Engineer: The target is phosphoheptose isomerase from Bacteria candidate phyla, possibly a single domain of it: MALEATGNNLSKEALIAQVQETVDQNDYTIVDTDLGRPWGGFYRLDNGDAERFAAQYFPEVEFETFEGLSPKFLLVAPGEQLSWQLHNRRAELWRVLEGPVGVKLSNTDEQPSEVRTLQPGESIQFDTEVRHRLIGLTGIWGLVAEIWQHTDPANPSDEDDIIRLEDNYGR

The starting design is a 63-residue minibinder: QTAIEKFIDLLNEEEQAILIAILRYLRDNGYKLKLPYPDEVQEFYHALQFRYYSEYGKPDDYR

Where does it sit?

Analyst: The structures and binding effects here all come from computation, not measurement. The binder lies mostly against target loops. On its second helix, R24 and R27 hydrogen-bond to the backbone of target G36 and P38, while R27 and D28 form salt bridges with target E80 and K12. Its third helix also meets target E80, and packs F50 and Y53 against target Y169 and G170.

Engineer: What happens with R27K, K32G and S54A together?

Analyst: Predicted affinity falls, and the variant has no reliable pose. Binder R27 has been gripping target P38 and E80, K32 pairing with target E13, and S54 grazing target G170. Lysine offers fewer hydrogen bonds than arginine and glycine cannot form a salt bridge, but no single substitution can be blamed.

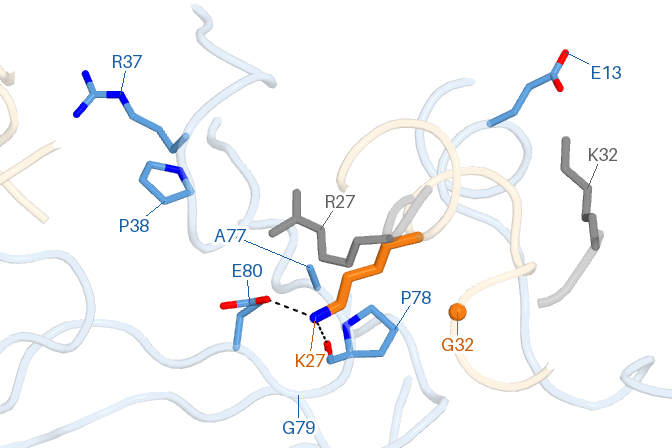
R27K and K32G near target E13, P38 and E80, with old side chains gray, new ones orange and target residues blue. Only one of the repeated predictions is pictured each time, with dashes for its possible hydrogen bonds; the text follows the consensus of the predictions, so the two can differ.

Engineer: And Q49R, on the third helix?

Analyst: It underperforms the starting design in silico. The glutamine only brushes target P38 and Y169, and the arginine variant cannot be placed with confidence, so the contacts leave the loss unexplained.

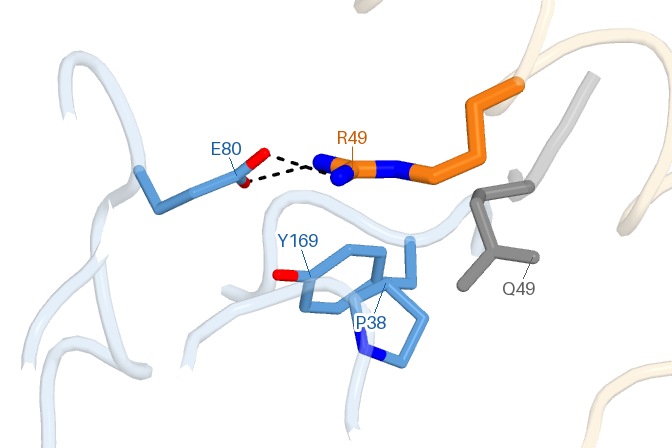
Q49R beside target P38, E80 and Y169.

Engineer: What about D28E, on the second helix?

Analyst: Predicted affinity is lower, with no dependable pose. Binder D28 packs against target K12 and W141 and pairs with the lysine's charge. Glutamate is equally acidic, so its extra length may be what fits poorly.

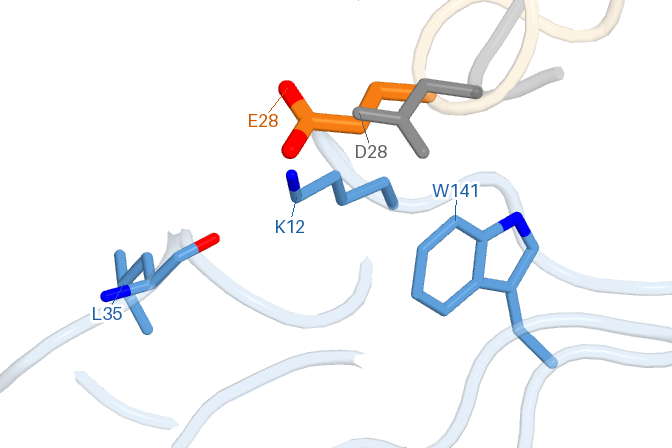
D28E laid onto the earlier pose, near target K12 and W141.

Engineer: How do H46R, K58F and R63Y fare together?

Analyst: Predicted affinity rises sharply, making this the running best. At the binder's C-terminus, R63 hardly reaches target E159, whereas Y63 settles among target W39, F42, L74, L82 and W148 and hydrogen-bonds to E146 and W148. A ring with a polar tip suits such a largely hydrophobic pocket. Binder F58 packs against target P38, Y169 and R171, where lysine had no steady partner. Binder R46 gives up the histidine's hydrogen bond to target E80, and binder Q49 gains one. The new aromatic packing probably helps, though this variant cannot divide the credit.

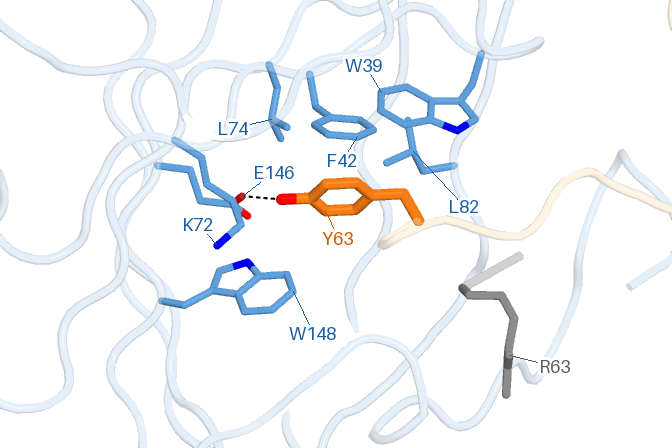
R63Y among target W39, F42, L74, E146 and W148, with the old binder laid onto the new pose.

Engineer: With those carried forward, what does D61G do in the C-terminal loop?

Analyst: The variant is expected to be a much stronger binder and becomes the running best. The aspartate's salt bridge with target R37 disappears, and glycine makes only glancing contact. However, binder Y62 gains a backbone hydrogen bond to that arginine. Glycine's small size and flexibility may let the tail seat better.

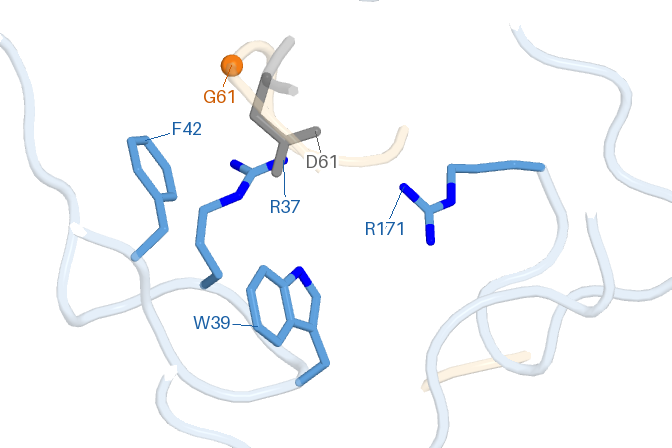
D61G near target R37, W39, F42 and R171.

Engineer: What about Y45R, on the third helix?

Analyst: Predicted affinity falls steeply. The tyrosine only skims target E80, and arginine forms a salt bridge with it. Yet binder Q49 loses its hydrogen bond to that glutamate, and binder R27 ends up near the like charge of target K12. The new ion pair seems to unsettle other contacts.

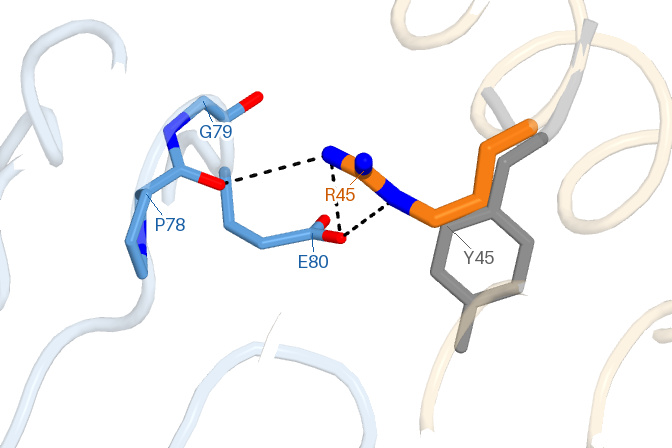
Y45R beside target P78, G79 and E80.

Engineer: Suppose the terminal residue reverts, with Y63R.

Analyst: That underperforms badly in silico and leaves no convincing pose. Only the tyrosine changes, which supports a major role for its packing against target W39, F42, L74 and W148 and its hydrogen bonds to E146 and W148. A flexible, charged side chain appears to be a poor replacement.

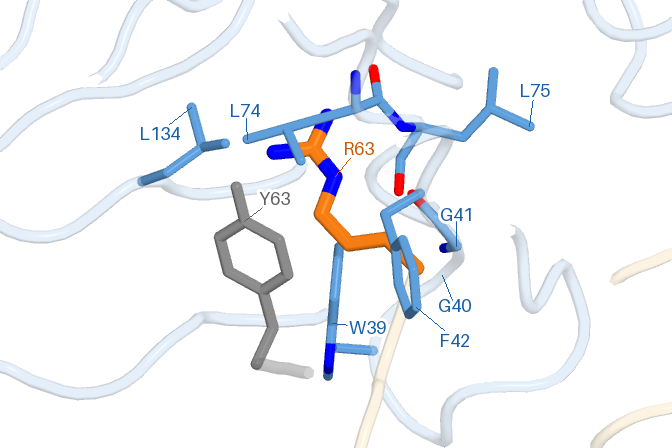
Y63R laid onto the earlier pose, near target W39, F42 and L74.

Engineer: And R27Q, Y45N and S54G in combination?

Analyst: Predicted affinity is far lower, and the placement is uncertain. Glutamine cannot keep binder R27's salt bridge with target E80. Binder Y45 and S54 make only light contact, but asparagine and glycine could destabilize their helix. Any of these might contribute.

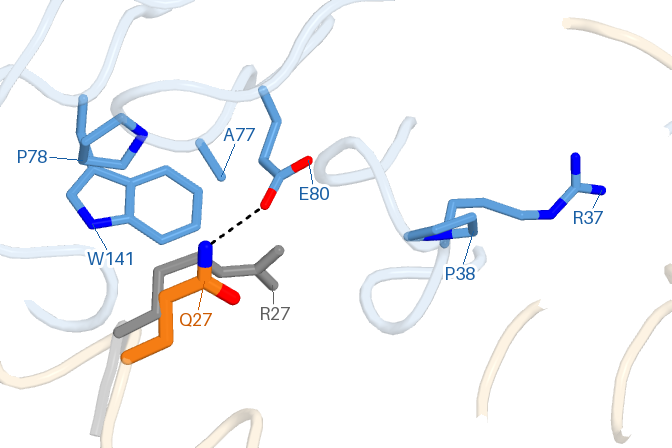
R27Q near target P38, A77 and E80.

Engineer: How does Y63M compare?

Analyst: It is expected to be a much weaker binder, without a trustworthy pose. Methionine is hydrophobic, but lacks the tyrosine's flat ring and its hydroxyl for bonding to target E146 and W148. Hydrophobicity alone seems insufficient here.

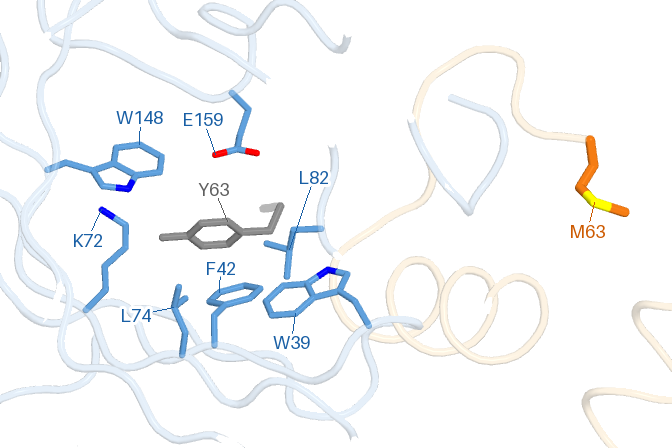
Y63M laid onto the earlier pose, among target W39, F42, L74 and W148.

Engineer: What comes of the loop substitutions G30N, K32I and D60K?

Analyst: Predicted affinity is higher, and all three enter the running best. Binder N30 hydrogen-bonds to target W141, where glycine had no stable contact. Binder I32 drops the salt bridge to target E13, and K60 keeps the backbone hydrogen bond to target R37. The asparagine's new bond is a plausible contributor, but its effect is not isolated.

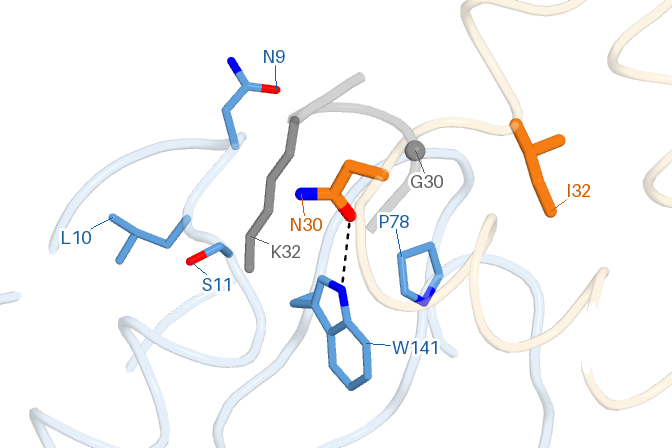
G30N and K32I near target N9, L10, S11 and W141, with the old binder laid onto the new pose.

Engineer: Then R46K, P59Y and Y63H?

Analyst: In silico, the variant greatly underperforms the running best. Binder H63 holds none of the tyrosine's pocket contacts. Binder Y59 packs against target R37, but loses the proline's backbone bond to it and its packing on target P38. Binder K60 and Y62 also lose their backbone bonds to target R37, while position 46 stays marginal. The tail appears to come loose, though the cause could be shared.

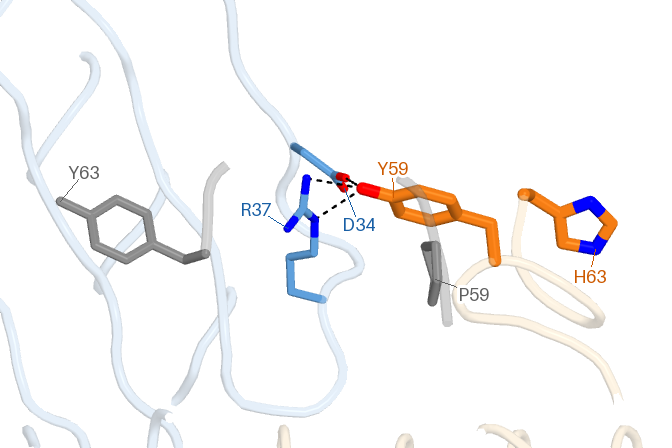
Y63H and P59Y with target D34 and R37, the old binder laid onto the new pose.

Engineer: What about E13K, F58K and Y63R?

Analyst: Predicted affinity falls a long way. Binder position 13 has no steady contact either way. Binder K58 trades aromatic packing for a salt bridge with target D34, close to the like charge of target R37. Binder R63 reaches the pocket and pairs with target E92 and E146, but sits near target R90 and no longer packs against F42. These salt bridges apparently cannot make up for the lost rings.

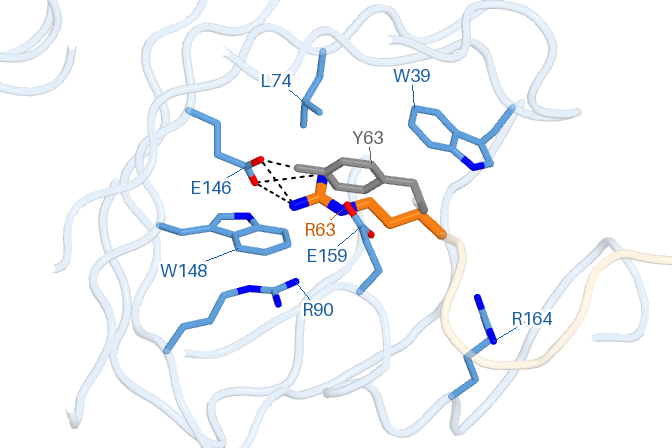
Y63R among target W39, L74, R90, E146 and W148.

Engineer: And restoring the aspartate, with G61D?

Analyst: Predicted affinity is much lower. Where glycine barely made contact, aspartate forms salt bridges with target R37, R164 and R171. Meanwhile, backbone hydrogen bonds vanish between binder Y62 and target R37, and between binder Y63 and target W39. This mirrors D61G and suggests that the tail's backbone fit matters more than charge pairing here.

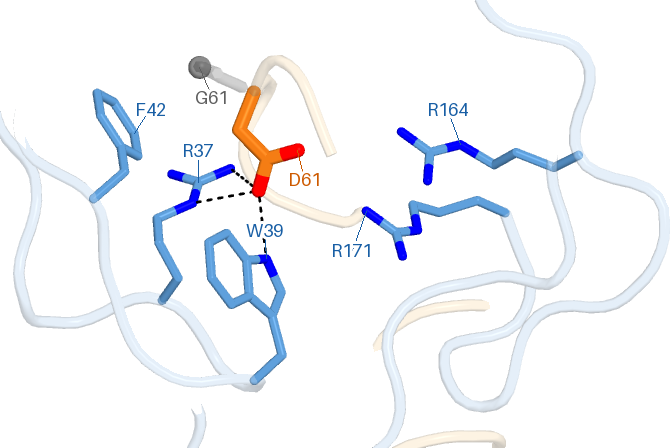
G61D near target R37, W39, R164 and R171.

Engineer: What does Q49V do?

Analyst: A weaker binder is expected. Valine still packs against target Y169, but cannot make the glutamine's hydrogen bond to target E80. Binder R24 also loses its bond to the backbone of target G36. The missing polar group may explain the decline, along with valine's poorer fit to a helix.

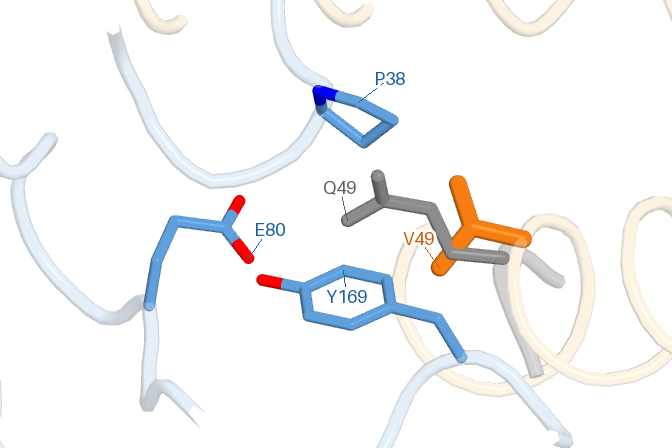
Q49V beside target P38, E80 and Y169.

Engineer: And Y62M, next to the C-terminus?

Analyst: Predicted affinity is essentially unchanged, so the running best keeps its tyrosine. Methionine preserves the backbone bond to target R37 and the packing against target F42, R44, W148 and E159. It loses a hydrogen bond to target R44 and adds packing against K72. Bulk and backbone placement seem to be enough here.

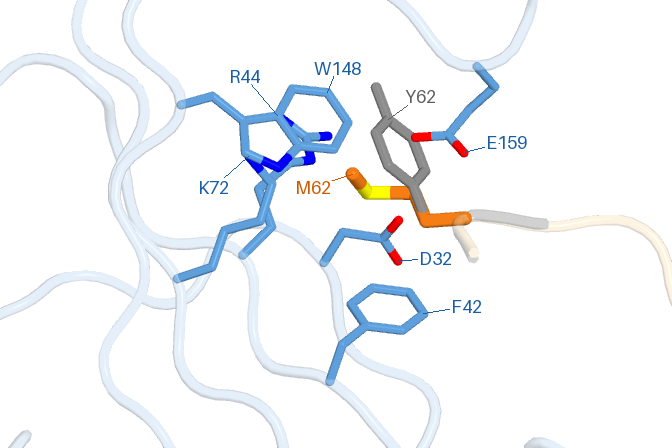
Y62M among target F42, R44, K72, W148 and E159.

Engineer: How about Q49F, F50Y and F58D?

Analyst: The combination underperforms heavily in silico, with no credible pose. Phenylalanine at binder position 49 cannot hydrogen-bond to target E80, Y50 adds a hydroxyl where F50 packs against target N168 to G170, and D58 removes the ring lying on target P38, Y169 and R171. Their separate effects are unknown.

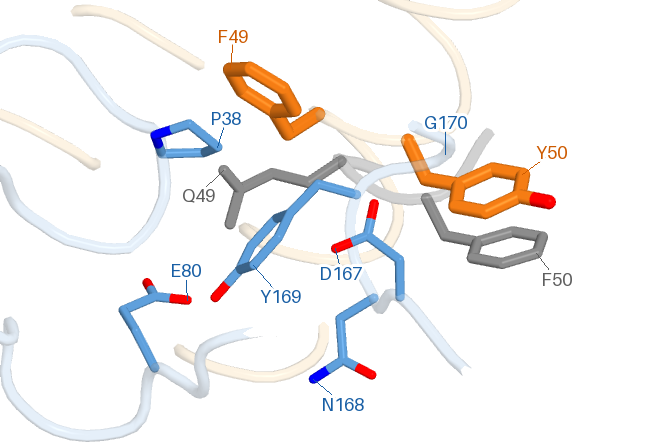
F50Y and Q49F near target E80, N168, Y169 and G170.

Engineer: Which design is best overall?

Analyst: The one carrying G30N, K32I, H46R, K58F, D60K, D61G and R63Y. Its predicted affinity is far higher than the starting design's, and its modelled interface is confident: QTAIEKFIDLLNEEEQAILIAILRYLRDNNYILKLPYPDEVQEFYRALQFRYYSEYGFPKGYY

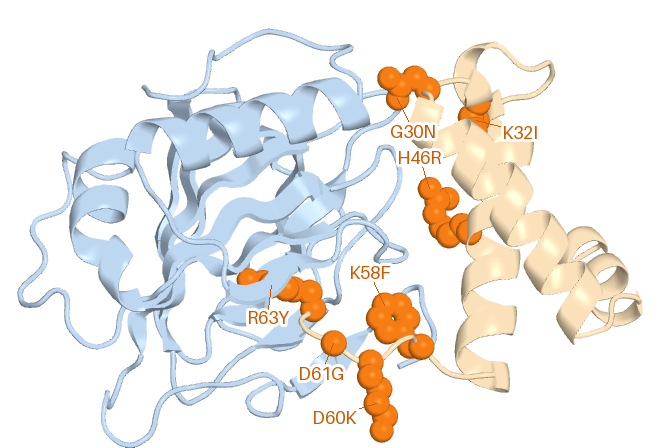
The final complex, with the target pale blue, the binder pale orange and side chains that differ from the start as orange spheres.

Engineer: So what does this target want from a binder?

Analyst: The predictions most clearly favor tyrosine at binder position 63, filling the pocket around target W39, F42, L74 and W148 and hydrogen-bonding to E146. They favor glycine at 61, with the neighboring backbone bonded to target R37, and accept tyrosine or methionine at 62. On the helices, they prefer the short acid D28 against target K12, and Q49 for hydrogen bonding to target E80.

The best design also sets binder F50, Y53 and F58 against target Y169, R27 against target E80, and N30 against target W141, although no variant tests these individually.

The predictions argue against arginine or methionine at binder position 63, aspartate at 61, glutamate at 28, arginine at 45, and arginine or valine at 49. Above all, they disfavor adding salt bridges at the expense of aromatic packing or the tail's backbone hydrogen bonds.